User: The target is an HTH arsR-type domain-containing protein from Subtercola, with this sequence: MVESLLRESNDEIVALSYRALGIKPVRLEILRLILARGETSAAHLMAEFGLSRNGVLCHLRSLTAAGLLHERHDTHPRGSGPITYWSADAENASIMLDTLLDYMTGIDP

The starting design is an 85-residue minibinder: MLSLLEKAEIIKKEAVKILSKYYTILEVTLEEEEYEDYTVIYIDFFLKPNNGIITIELRRKKDGTLWLGVAVGEDGKVEPVEIPN

Computed backbone of the complex, before any changes:
């Protein structure tokens, strides 16, 4: 009971922090999902977040260009045509987040 | 008889000719997806100016009919129309 109440409070603090900082969190939540659950496809992210495919692709391209995701090209498991999967670079994500935190708080690296 | 992917390659080549007149094409990708009601080939065009996205969707429904749609930009909605097979 106490642990679940503390988890609910943490989710509220995160949501308040996004709003207070003016962050639109969808791109961050996409990165978080891929880090936590592993490799995924655009179709899975569309379903998970209720986003258009082109919206998902814009997030994925931005994260890939930043070095946070990697593309893998394969053949669709139920078809014969191409499909792309995205995986997260956990090391680069950690470096970026630590760097941002240090910058925001003024702590020397 | 042409597969869905082979028809998508033909559509891609035609679209490249048209879009190249108005945009710089940075990248073109194809992707297949299987949904409950149809199979689709996505043809994604990544463009300058403004780093725009145009996606052509070639869908084959379970009844064998072909449908073509275009989504423009991040918020573009697809309104597919039936085409001859």

Where does it sit?

Advisor: All structures and binding outcomes here are computed, and none is measured. The site spans the target's helical residues R53, N54 and R61 and a glycine-rich loop running from H76 into a strand at P82. The binder's first strand follows that loop, while its second and third strands face the helix.

User: What do L30I and E32R do together?

Advisor: On the binder's first strand, L30 grazes target P82. E32 lies against target H76, G79 and G81 and hydrogen-bonds to the backbone of S80, G81 and P82. Predicted binding is reduced, and the mutant has no reliable pose. Arginine may suit this loop poorly, with target R78 nearby, but the two mutations are not separated.

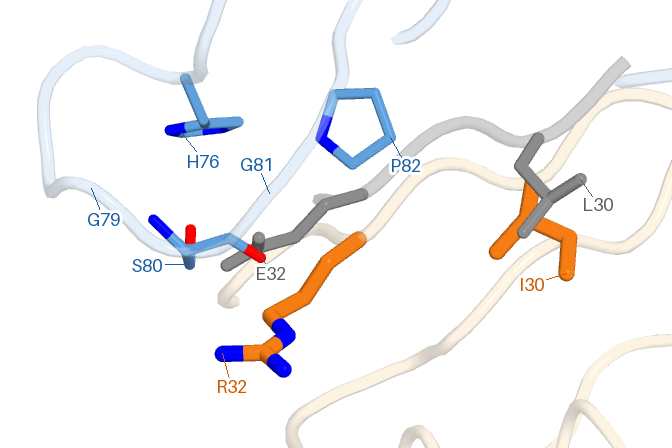
L30I and E32R near target H76 and G79 to P82, with old side chains gray, new ones orange and target residues blue. Throughout, dashed lines are the polar contacts of just the one model drawn; the discussion ignores those that don't recur across predictions.

User: What about I41Y?

Advisor: I41, on the binder's second strand, has no lasting target contact. Predicted binding is greatly improved, and this mutant becomes the parent sequence. Y41 rests on target G81 and hydrogen-bonds to its backbone, probably because the longer, hydroxyl-tipped side chain reaches where isoleucine cannot. Binder E31 also gains hydrogen bonds to target T84, while binder L5 leaves P82.

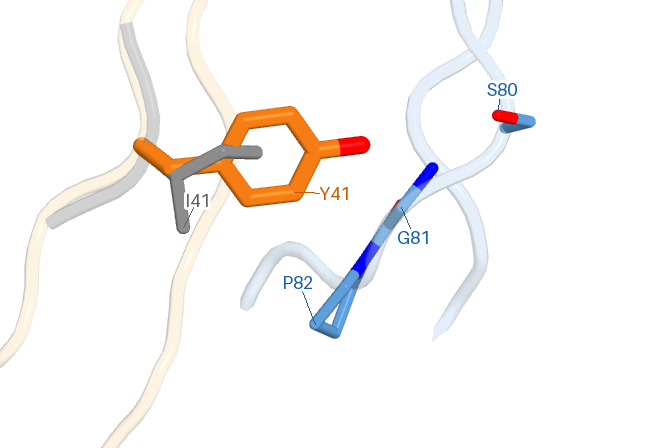
I41Y beside target S80, G81 and P82.

User: And F46V?

Advisor: Binder F46, on the second strand, leans against target R61. The mutation reduces predicted binding. Valine still touches R61, but likely covers less of the arginine than a flat aromatic ring does.

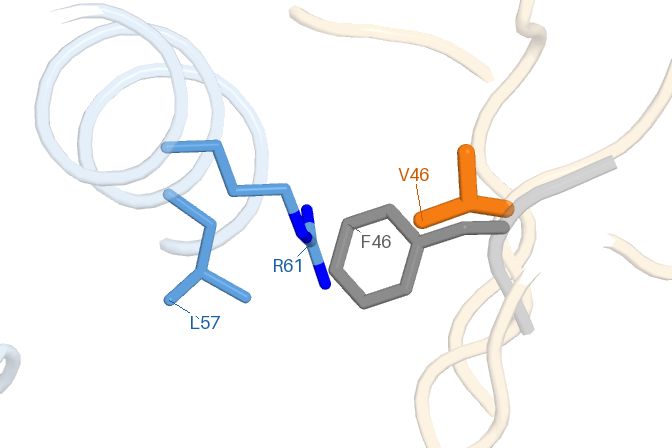
F46V with target L57 and R61.

User: How does E32D fare?

Advisor: Binder E32 hydrogen-bonds to the target backbone at S80 and G81. Predicted binding is sharply reduced, with no dependable placement of the binder. Aspartate keeps the charge but is one carbon shorter, so it may bring a carboxylate into the interface without reaching those partners.

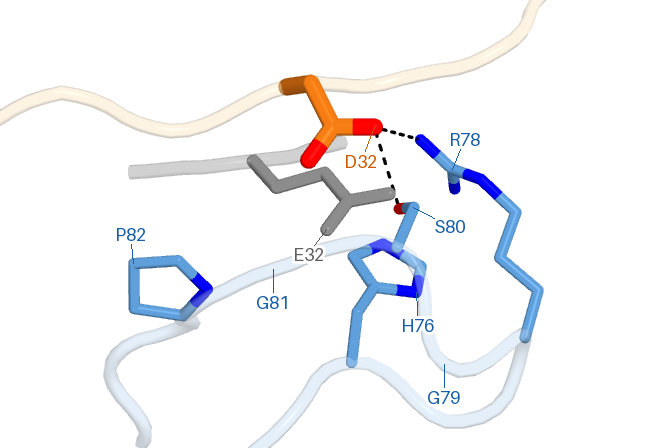
E32D beside target H76 and R78 to P82.

User: What happens with E31V and Y41E?

Advisor: Binder E31 touches target I83 and hydrogen-bonds to T84, while Y41 holds target G81. This mutant's predicted binding is greatly reduced. The pose shifts, V31 meets target R53 instead, and E41 finds no stable partner. Binder E27 also loses its salt bridge to target R61. Lost hydrogen bonds at either mutated position could be responsible.

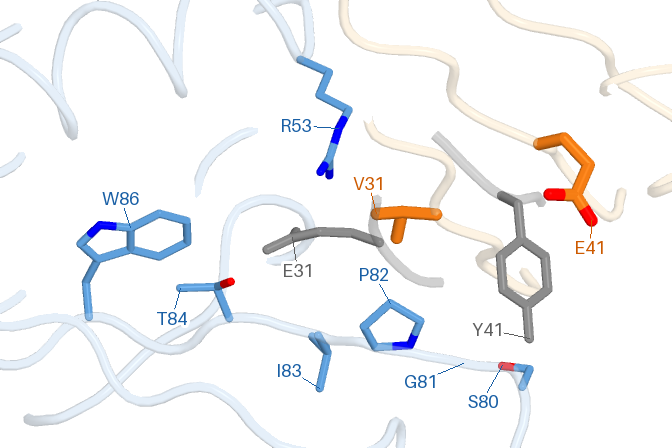
E31V and Y41E with target R53, G81, I83 and T84.

User: What about T29R with L30I?

Advisor: On the binder's first strand, T29 has no consistent contact, and L30 rests on target P82. Predicted binding is improved, and both mutations join Y41 in the parent sequence. R29 forms a salt bridge with target E71, despite lying near the positive R61, and I30 keeps the P82 contact. The new charge pair is a plausible cause, though isoleucine's preference for strands may also help.

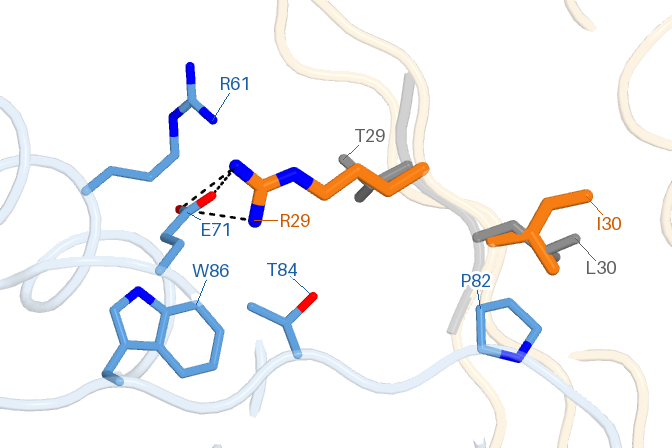
T29R and L30I near target R61, E71 and P82.

User: What does E32A do?

Advisor: Binder E32 contacts target H76 and G79 to P82. Predicted binding is reduced. Alanine keeps the backbone-to-backbone bond with P82 and touches S80 and G81, but loses the side-chain hydrogen bonds, which likely explains the cost. Binder Y41 also stops resting on G81.

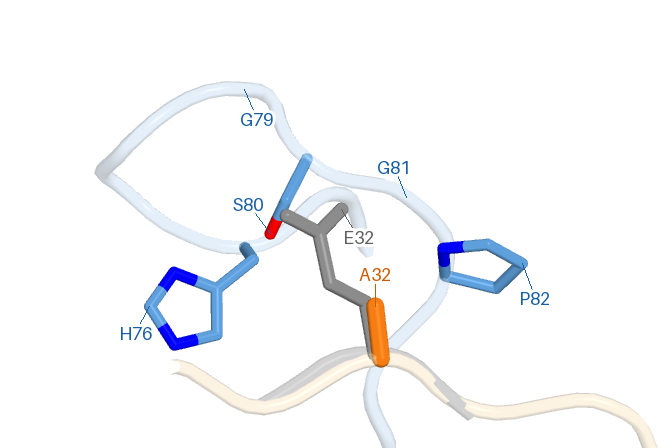
E32A with target H76 and G79 to P82.

User: And E32A combined with E34D?

Advisor: Binder E32 bonds to the target loop, and E34 lies against target H76 and R78. Predicted binding falls far below that of the parent sequence. A32 again lacks side-chain hydrogen bonds, while D34 gains a salt bridge to R78 and a hydrogen bond to S80. Since E32A alone costs less, E34D appears to add harm, which its new contacts do not explain.

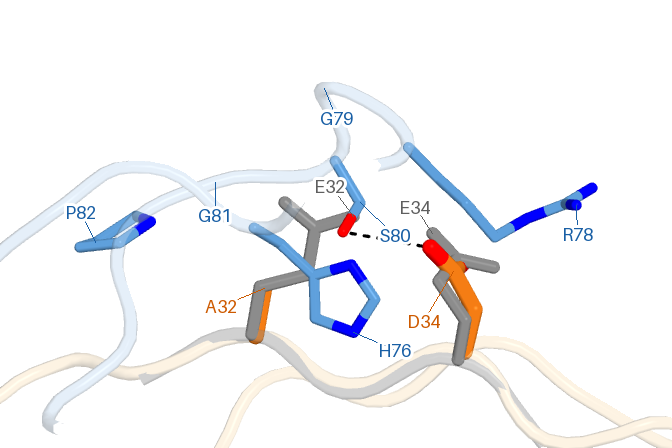
E32A and E34D beside target H76, R78 and S80.

User: How about R29Y and I30T?

Advisor: Binder R29 pairs with target E71, and I30 sits against target P82. There is a large reduction in predicted binding, and no trustworthy pose emerges. Tyrosine cannot form the salt bridge and threonine is a more polar partner for proline, so either may matter.

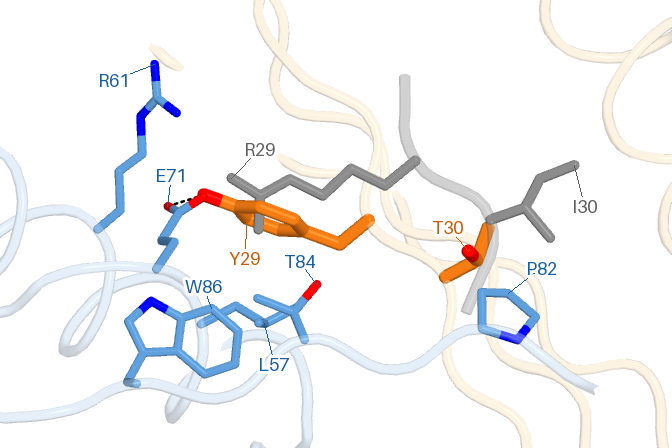
R29Y and I30T with target R61, E71 and P82.

User: What comes of E31L with E74Y?

Advisor: Binder E31 hydrogen-bonds to target T84, and E74, in a binder loop, contacts target S52, G55 and C58. Predicted binding is greatly reduced. L31 lies along P82 to T84 without hydrogen bonds, and Y74 only brushes C58. Both positions lose polar contacts, a likely cost that cannot be divided between them.

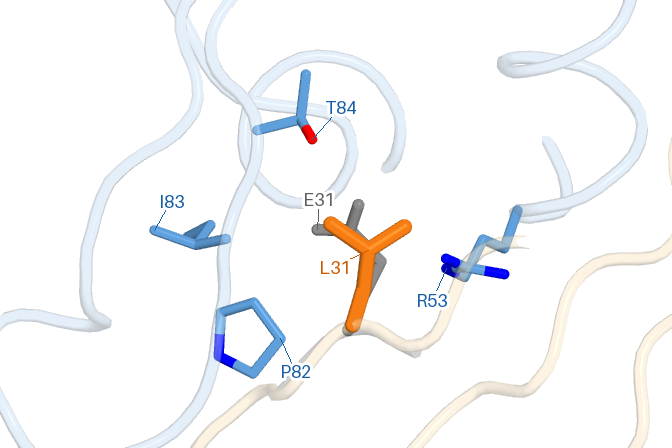
E31L beside target R53 and P82 to T84.

User: And E33H with F46N?

Advisor: Binder E33 touches target A43, hydrogen-bonds to H76 and forms a salt bridge with R78, while F46 covers target R61. Predicted binding is strongly reduced, leaving the pose uncertain. Losing the negative charge, the phenyl ring or both could account for it.

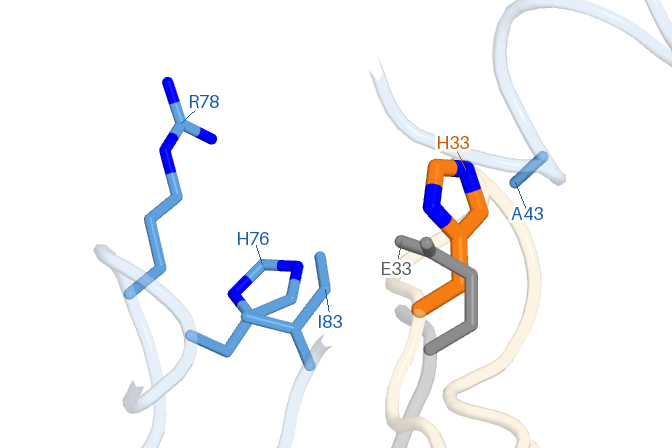
E33H among target A43, H76, R78 and I83.

User: What do E32W and E34Q do?

Advisor: Binder E32 bonds to target S80 and G81, and E34 adjoins target H76 and R78. The pair greatly reduces predicted binding, and no pose is reliable enough to show contacts. Tryptophan may crowd the loop, and both mutations remove negative charge near R78.

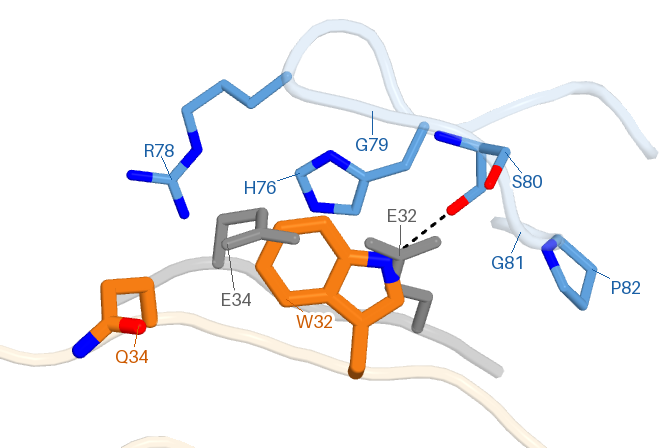
E32W and E34Q near target H76 and R78 to P82.

User: What about D44E?

Advisor: D44, on the binder's second strand, forms a salt bridge with target R53. Predicted binding is improved, so E44 enters the parent sequence. It keeps the bridge and also touches target L57, suggesting that the extra carbon adds useful packing. Elsewhere, the backbone of binder A71 gains a hydrogen bond to target N54, while binder E33 loses its bridge to R78.

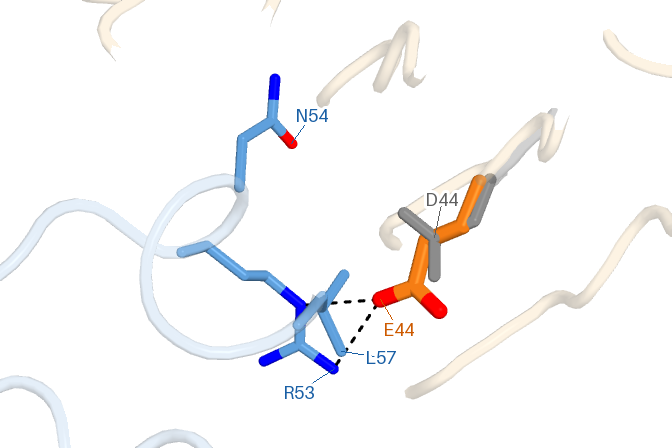
D44E with target R53, N54 and L57.

User: How do E32R and E44K fare?

Advisor: Binder E32 holds the target loop, and E44 contacts target R53 and L57. Predicted binding is greatly reduced, without a credible pose. Both mutations reverse a charge near target arginines, so repulsion is a reasonable inference, though neither is isolated.

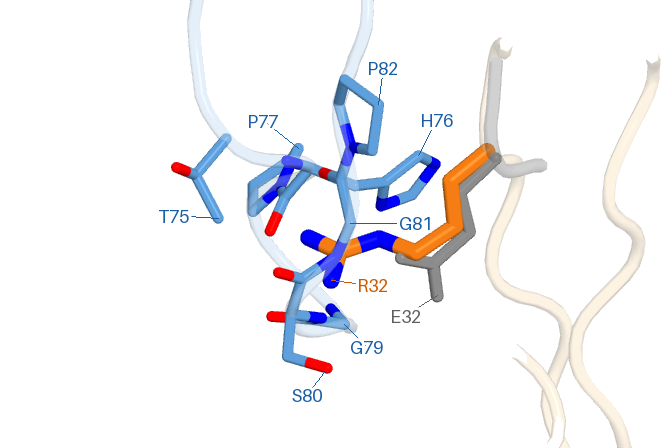
E32R, laid onto the parent sequence's pose, near target H76 and G79 to P82.

User: What does E32A do now that E44 is present?

Advisor: Binder E32 still touches target H76 and hydrogen-bonds to S80 and G81. Predicted binding is again reduced. A32 retains the backbone bond to P82, and binder E34 and Y41 gain hydrogen bonds to S80, but these apparently cannot replace the glutamate's.

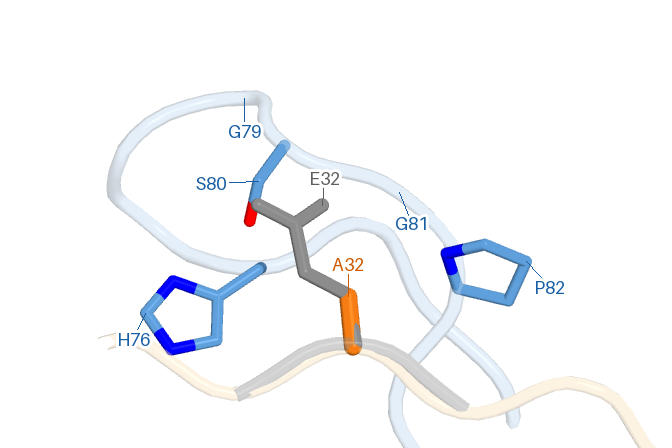
E32A beside target H76, S80, G81 and P82.

User: And E31D?

Advisor: Binder E31 lies against target I83 and T84, hydrogen-bonding to T84's side chain and backbone. Predicted binding is essentially unchanged, and the parent sequence keeps E31. D31 preserves those hydrogen bonds and adds a salt bridge to target R53, which suggests that either acid fits here.

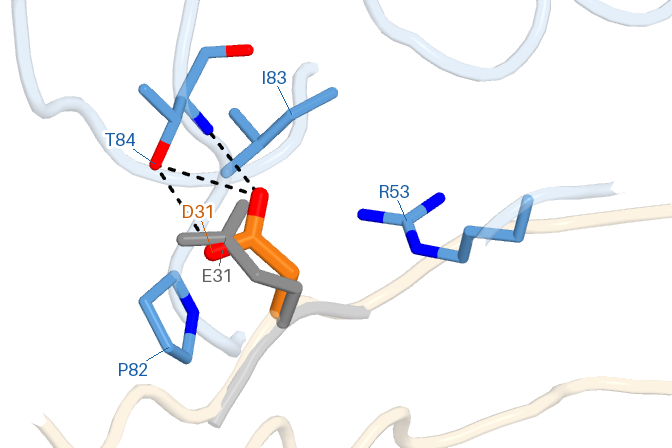
E31D with target R53, I83 and T84.

User: Which design is best overall?

Advisor: It carries T29R, L30I, I41Y and D44E, with a confidently modelled interface and greatly improved predicted binding over the start: MLSLLEKAEIIKKEAVKILSKYYTILEVRIEEEEYEDYTVYYIEFFLKPNNGIITIELRRKKDGTLWLGVAVGEDGKVEPVEIPN

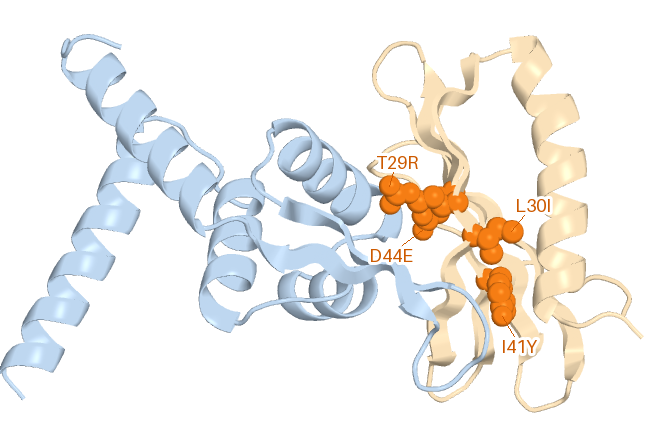
The whole complex, with the target pale blue, the binder pale orange and side chains that differ from the start as orange spheres.

User: What does this target want from a binder?

Advisor: The predictions favor an acidic first strand that hydrogen-bonds to the target's loop and adjoining strand. Binder position 32 does best with glutamate, reaching the backbone of target S80 and G81, whereas position 31 accepts either acid against T84. Tyrosine at binder 41, against target G81, gives the largest predicted gain. Glutamates at 33 and 34 also seem worth keeping, though that evidence comes from double mutants.

Against the target helix, the predictions favor glutamate at binder 44 for R53 and L57, and phenylalanine at 46 for R61. Binder R29 and I30 are favored as a pair, facing target E71 and P82.

They disfavor shortening or enlarging binder E32 and shrinking F46. Judging from double mutants, it is also best to avoid hydrophobic residues at 31 and positive charges at 32 and 44.